Mutating a nanobody against Pseudomonas Immunity protein 8

The target was Immunity protein 8 from Pseudomonas: MNAKLKRVHSPDIYNLENHHPECSDDFSFLLQAMIGPADEDGEESFDIEVCTPKWIEKKLGLDEVLVGMHYIIVREYNYQKIIHTIEKFLLSCSGANWNEVSKKVSRLGLWEFESYEDGGHE

The starting binder was a 123-residue nanobody: QWQLVESGGGLVQAGGSLRLSCTASGFTLSTFPVGWYRQTAGNEREWVAFISDSGSTDYADSVKGRFTISRDNAKNTVYLQMNSLKPEDTAVYYCAARLHLLFLKVGDRLRYWGQGTPVTVSS

Predicted starting complex, target first:
Amino acid sequence: MNAKLKRVHSPDIYNLENHHPECSDDFSFLLQAMIGPADEDGEESFDIEVCTPKWIEKKLGLDEVLVGMHYIIVREYNYQKIIHTIEKFLLSCSGANWNEVSKKVSRLGLWEFESYEDGGHE
Amino acid sequence: QWQLVESGGGLVQAGGSLRLSCTASGFTLSTFPVGWYRQTAGNEREWVAFISDSGSTDYADSVKGRFTISRDNAKNTVYLQMNSLKPEDTAVYYCAARLHLLFLKVGDRLRYWGQGTPVTVSS
């Protein structure tokens, strides 16, 4: 069983394909990658913070340490490069069933059912 | 406790204007992106407008040029100015503050929602 990117959307951006950030090197947005089995209908959300190094530096206090999970770092906004990066990652996300596949995919983005199953990660 | 409260909804004739407010208590709203959404009975919430933590804005095509989202950090409030209202703008309007995944902690929600404020636009 293989993973496929079915569609993407964002609560921050109306049209991801046509988006032009006001500041080319200082932004962050939530990307919701809808991913499901390649040969079946259905999709689940895997949440990714897409951000720039300058945005991270501005948000991170001098003494703060953050564990880097579930984000894609870019120097500028390029929709096709972001999509390609996700699709390349999914090439390594194969398994016997959806549970195995989705665990591998969850290394890239926060899985919607991971939050519900664990109860403490909303 | 973190709360968002919408206000400013009501009944207005087509072509009229309303200003909705989204006020936070228990946290500083200016540190989070904020979105406005609307919902009619039996449908999913529709994305309307968004303002980032840095002040960048975006709008759905259906409201572009008529609606304006803004912040007043001194009042811990985000506004939605709605002009040239149409009957199809009739909905319950919600605001939501979006937490950044980078800073998400155990027990946090990705979004905190208000309770909604109804808007009715009569023809």

The site ran across a set of target strands bearing Leu30, Asp47, Ile48, Glu49 and Tyr71, which the nanobody covered with CDR3. Its CDR2 and framework met a target loop running from Pro11 to Tyr14, and both CDR2 and CDR3 reached a target helix carrying Trp55, Lys58 and Lys59. Every structure here was modelled, and every verdict on binding was predicted from those models, not measured.

The first mutant was F50Y + D108K. Binder Phe50, in CDR2, lay against target Pro11 and Asp12, while Asp108 in CDR3 had no steady partner. All told, the mutant was predicted to bind far more weakly. It could not be placed reliably on the target, so I could not tell whether the added hydroxyl or the reversed charge was responsible. The starting design remained the parent sequence.

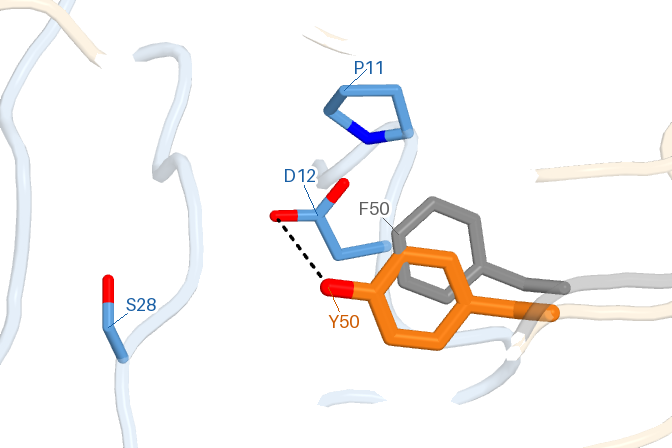
F50Y beside target Pro11, Asp12 and Ser28, with the old side chain gray, the new one orange and target residues blue. The close-ups each come from a single predicted structure, whose polar contacts are dashed; the discussion ignores those that don't recur across predictions.

In T31I + V106A, CDR1 Thr31 had only grazed target Lys59, and CDR3 Val106 had made no lasting contact. In sum, the change was computed to be about neutral. Ile31 grazed the same lysine and Ala106 stayed clear, as one might expect of peripheral positions. Binder Leu102 lost its contact with target Ile56, and neither mutation was kept.

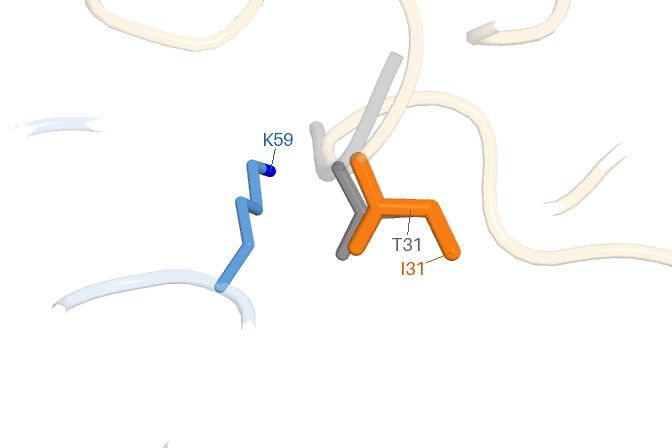
T31I beside target Lys59.

H100N + G107L changed two CDR3 residues: His100, which rested on target Trp55, and Gly107, which had no regular contact. This mutant was predicted to bind much less strongly than the parent sequence. No trustworthy pose emerged. Losing the ring against the tryptophan could have mattered, as could restricting a flexible glycine.

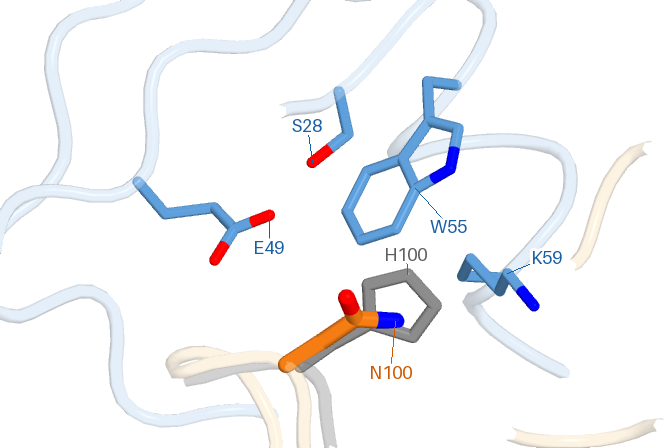
H100N among target Ser28, Glu49, Trp55 and Lys59.

L102P + V106P put two prolines into CDR3. Leu102 had nestled against target Ile56, Leu66 and Tyr71, whereas Val106 lay off the interface. The computed call was a gain in binding, and this became the parent sequence. Pro102 sat against target Glu49 and Tyr71, and Pro106 found no partner. Since proline restricts the backbone, I suspect that one or both helped hold the loop in a suitable shape.

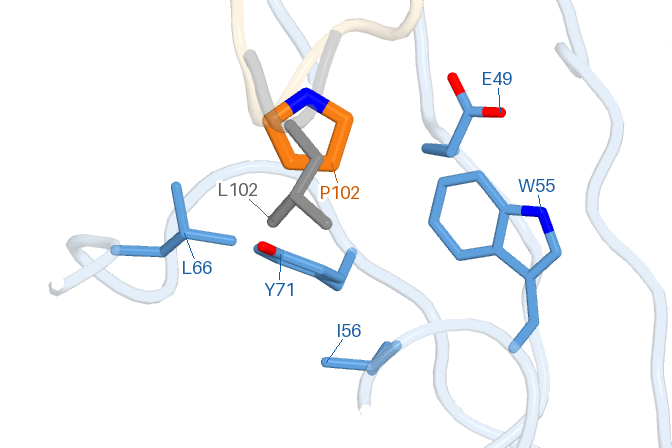
L102P among target Glu49, Trp55, Ile56, Leu66 and Tyr71.

Next came H100W + F103Y. Binder His100 now hydrogen-bonded to target Glu49 as well as touching Trp55, and Phe103 in CDR3 lay against target Trp55, Lys59 and Leu66. Predicted affinity went down. Trp100 took over those three target residues but lacked the hydrogen bond, leaving Tyr103 just brushing target Glu64. Binder Leu101 traded target Leu30, Asp47 and Ile48 for His70 and Tyr71. The bulky indole may have pushed its neighbours out of place.

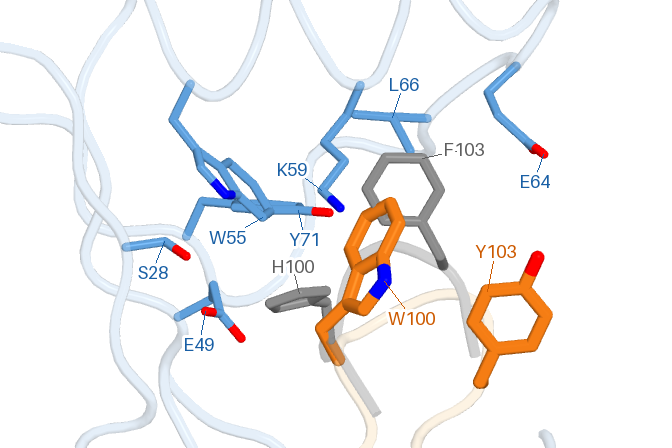
H100W + F103Y among target Glu49, Trp55, Lys59, Glu64, Leu66 and Tyr71.

S56Y + F103T replaced CDR2 Ser56, which hydrogen-bonded to target Glu22, and Phe103, still on target Trp55, Lys59 and Leu66. The modelled interaction suffered badly. With no dependable pose, I could only guess that threonine was too small for the phenylalanine's patch, or tyrosine too large for the serine's position.

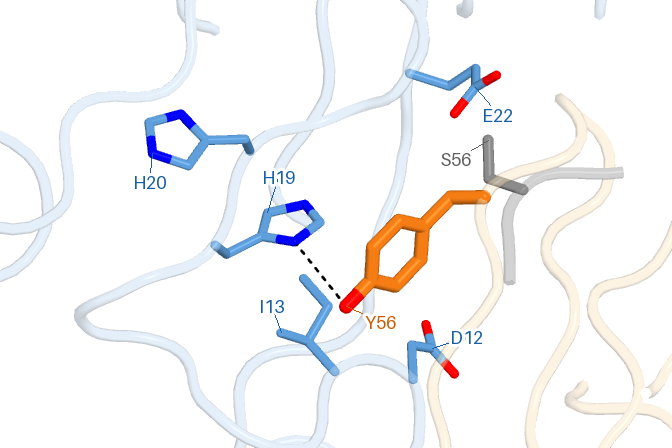
S56Y near target Asp12, Ile13, His19, His20 and Glu22.

In F50R + L110V, binder Phe50 had been touching target Asp12, and binder Leu110, in CDR3, target Leu30. Overall, predicted binding was far weaker. Arg50 stayed against Asp12 and hydrogen-bonded to its backbone without forming a salt bridge, while Val110 scarcely reached Leu30. The nanobody shifted, with framework Trp47 losing its hydrogen bond and packing with target Pro11, and framework Ala60 leaving target Tyr14. That loosened hold on the target loop probably outweighed the new bond.

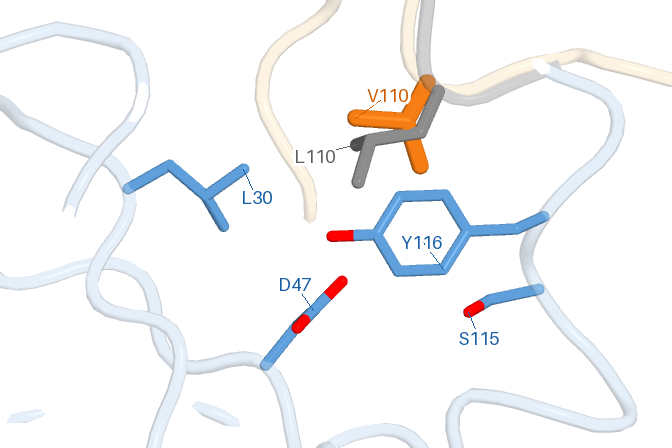
Binder L110V near target Leu30, Asp47, Ser115 and Tyr116.

S54E + L99P altered Ser54 in CDR2 and Leu99 in CDR3, neither in steady contact with the target. The prediction amounted to an improvement, and both mutations entered the parent sequence. Glu54 lay against target Lys59 and formed salt bridges with it and Lys58, apparently enough to offset the nearby negative charge of target Asp26. Pro99 made no contact, though it may have stiffened the loop. Elsewhere, binder Arg111 reached target Pro11 and binder Leu110 met the target's own Leu110, while binder Thr31 and Asp53 lost hydrogen bonds to the helix.

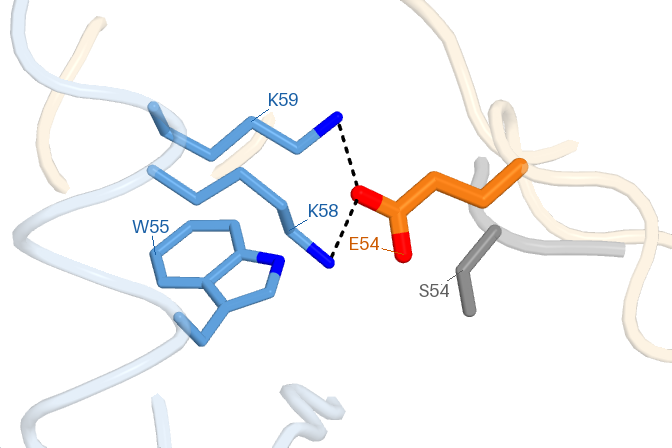
S54E beside target Trp55, Lys58 and Lys59.

H100L + L101H changed adjacent CDR3 residues. His100 had engaged target Glu49 and Trp55, and Leu101 had lain across target Leu30, Asp47 and Ile48, its backbone hydrogen-bonded to Glu49. Against the parent sequence, this mutant was expected to bind far less strongly. Leu100 kept only Trp55, His101 had no stable contact, and binder Phe103 came off Trp55. The loop seemed to have lost its footing on the strands, perhaps because polar histidine suited the leucine's seat poorly.

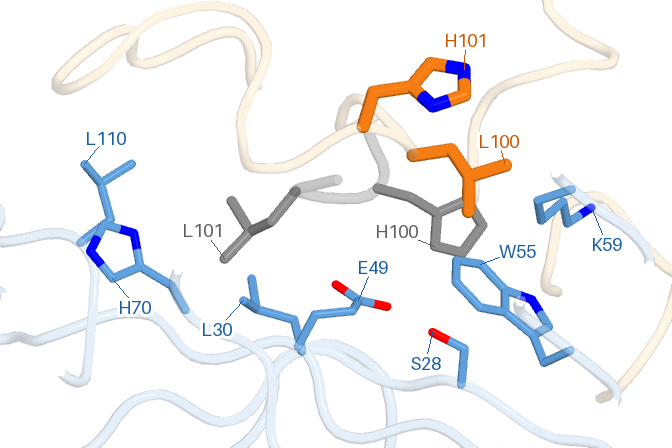
H100L + L101H among target Leu30, Glu49, Trp55, His70 and Leu110.

E54S + P106A returned binder Glu54, the partner of target Lys58 and Lys59, to serine and replaced the non-contacting Pro106. The predicted call was a large loss. Ser54 held nothing on the target, and binder Arg111 left target Pro11. The missing salt bridges were the likeliest cause, although a looser CDR3 may have contributed.

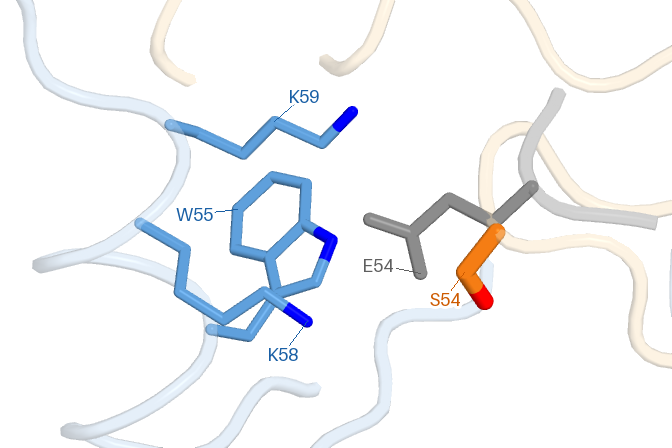
E54S beside target Trp55, Lys58 and Lys59.

F50D + D58E fell within CDR2, where Phe50 rested on target Asp12 and Asp58 hydrogen-bonded to the backbone of target Tyr14. Computed affinity dropped sharply, and the model gave no convincing placement. A carboxylate next to Asp12 might have been repelled, and the longer glutamate might have overshot the backbone bond.

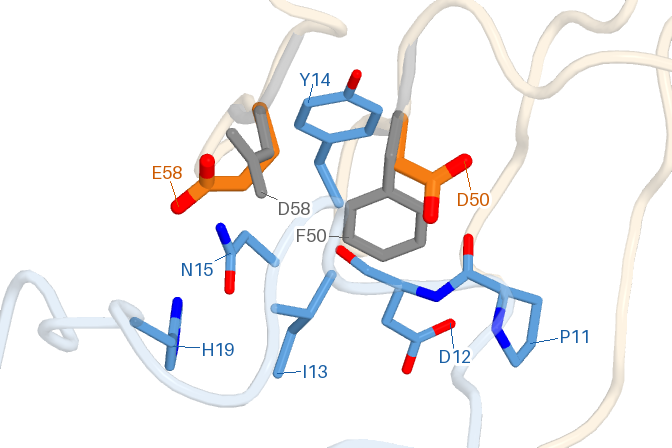
F50D + D58E laid onto the parent's pose, near target Pro11, Asp12, Ile13, Tyr14 and Asn15.

P33N + R109P removed a proline from CDR1 and added one to CDR3, at positions with no persistent target contact. The interaction was predicted to benefit, and the mutant became the parent sequence. Neither new residue engaged the target. Binder Leu101 gained packing on target Glu49, but binder Arg98 lost its salt bridge to that residue, and binder Trp47 and Glu54 lost packing on target Ile13 and Lys59, respectively. These contacts did not explain the gain; an effect on loop shape was possible.

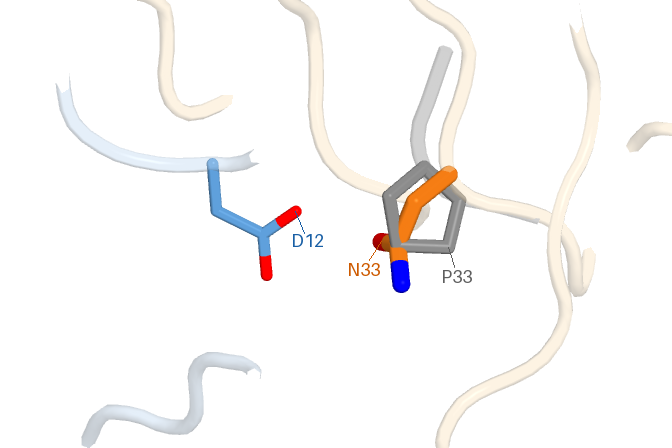
P33N near target Asp12.

D53Y + E54R replaced two CDR2 acids, Asp53, paired with target Lys59, and Glu54, paired with both Lys58 and Lys59. Taken together, the mutations made predicted binding much weaker. The nanobody adopted a different pose, with Tyr53 free of the target and Arg54 only skimming target Asp12. Presumably the lysines no longer held a loop that had exchanged negative charge for positive.

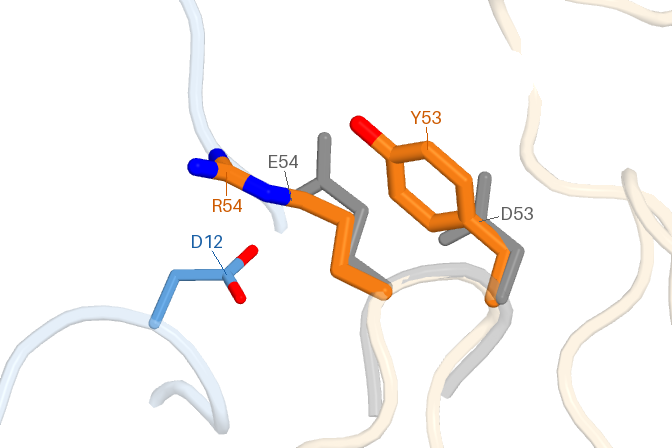
D53Y + E54R near target Asp12, with the parent binder laid onto the mutant's pose.

In E54T + L104M, binder Glu54 had bridged the same two lysines, and CDR3 Leu104 had lightly touched target Leu110. The result was a major predicted setback. Thr54 merely brushed target Asp26 and Trp55, Met104 made no steady contact, and binder Trp47 lost its packing on target Pro11. New hydrogen bonds from binder Asn33 and Asp53 evidently did not compensate. As with serine, a neutral residue at 54 seemed a poor substitute for the acid.

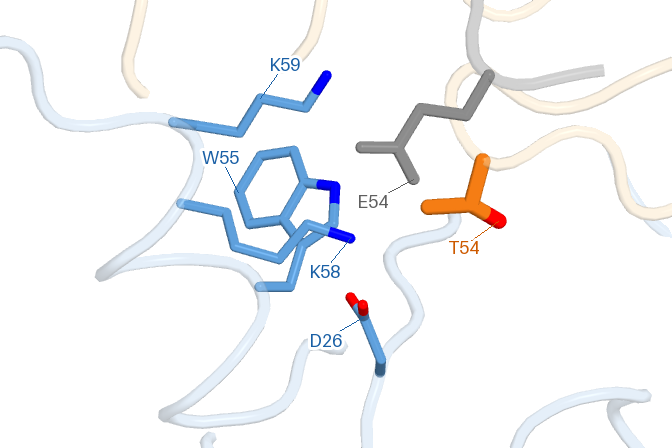
E54T among target Asp26, Trp55, Lys58 and Lys59.

R98M + L110D changed both flanks of CDR3. Arg98 had formed a salt bridge with target Asp12 and leaned on Leu30, while binder Leu110 had made glancing contact with target Leu30, Gln32 and Asp47. Modelled binding fell far below that of the parent sequence. There was no reliable pose to inspect, but both mutations made the binder more negative opposite an acidic surface, which could account for it.

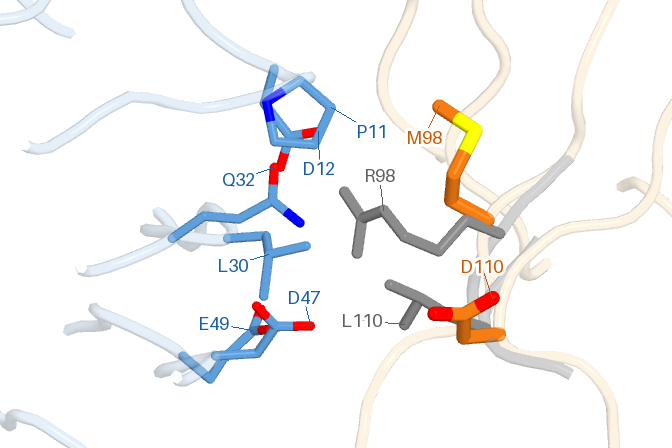
R98M + L110D laid onto the parent's pose, near target Asp12, Leu30, Gln32, Asp47 and Glu49.

In S56H + H100L, binder Ser56 had by now been only just touching target Glu22, while binder His100 still held target Glu49 and Trp55. The call was a loss of predicted binding. His56 packed against Glu22 and hydrogen-bonded to it, and binder Arg98 regained its bridge to Glu49. Leu100, however, touched target Trp55 and Lys59 and let go of Glu49. I inferred that the histidine's hydrogen bond at 100, which leucine's side chain cannot make, was worth more than the additions.

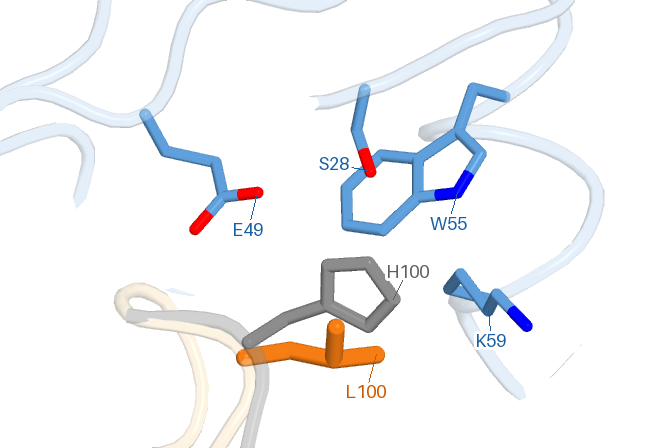
H100L among target Ser28, Glu49, Trp55 and Lys59.

N33P + P99Q restored the CDR1 proline and removed one from CDR3; neither Asn33 nor Pro99 had a steady target partner. Expected affinity went down. The new residues also stayed off the target, while binder Arg98 gained contacts with target Asp12 and Glu49, and binder Phe103 with target Trp55. The contacts therefore offered no explanation, and backbone preferences at either position may have been responsible.

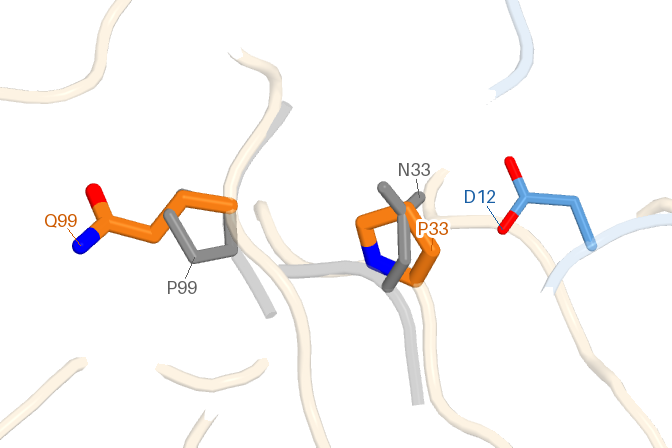
N33P + P99Q near target Asp12.

The best design overall carried P33N + S54E + L99P + L102P + V106P + R109P. It was predicted to bind far better than the starting nanobody, with a confidently modelled interface.

Its sequence was: QWQLVESGGGLVQAGGSLRLSCTASGFTLSTFNVGWYRQTAGNEREWVAFISDEGSTDYADSVKGRFTISRDNAKNTVYLQMNSLKPEDTAVYYCAARPHLPFLKPGDPLRYWGQGTPVTVSS

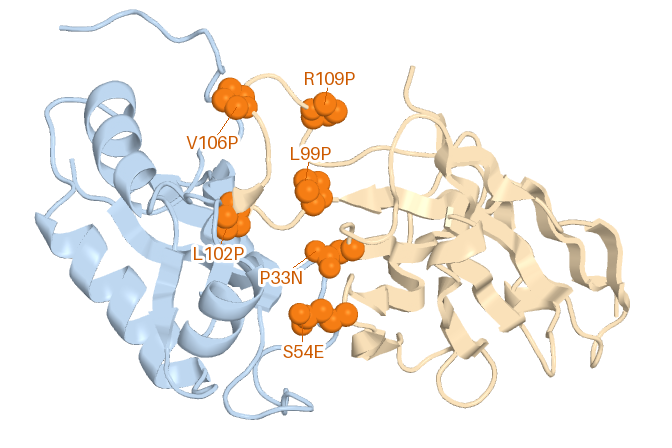
The final complex, with the target pale blue, the binder pale orange and side chains that differ from the start as orange spheres.

The predictions favored a binder that matched the charge of each part of the site. Opposite target Lys58 and Lys59, that meant acids at binder positions 53 and 54; every mutant that gave up Glu54 fared far worse. Over the acidic strands, they favored binder Arg98 lying on target Leu30 and reaching Asp12 in the adjoining loop, and binder His100 both hydrogen-bonding to target Glu49 and resting on Trp55. Nonpolar CDR3 side chains completed the patch: Leu101 across the strands, Pro102 against target Tyr71, and Phe103 against target Lys59 and Leu66. The target loop from Pro11 to Tyr14 was held by the binder's aromatic Trp47 and Phe50, together with Asp58, Ala60 and Asp61.

Away from direct contact, the favored binder had Asn33 and prolines at 99, 106 and 109. Each predicted gain included a new CDR3 proline, although mutations always came in pairs and none could be credited alone. With that same caution, the models argued against polar or charged replacements for binder Phe50, neutral or basic residues at 54, replacing His100, more polar side chains at 101 or 103, and a shift toward negative charge at 98 and 110.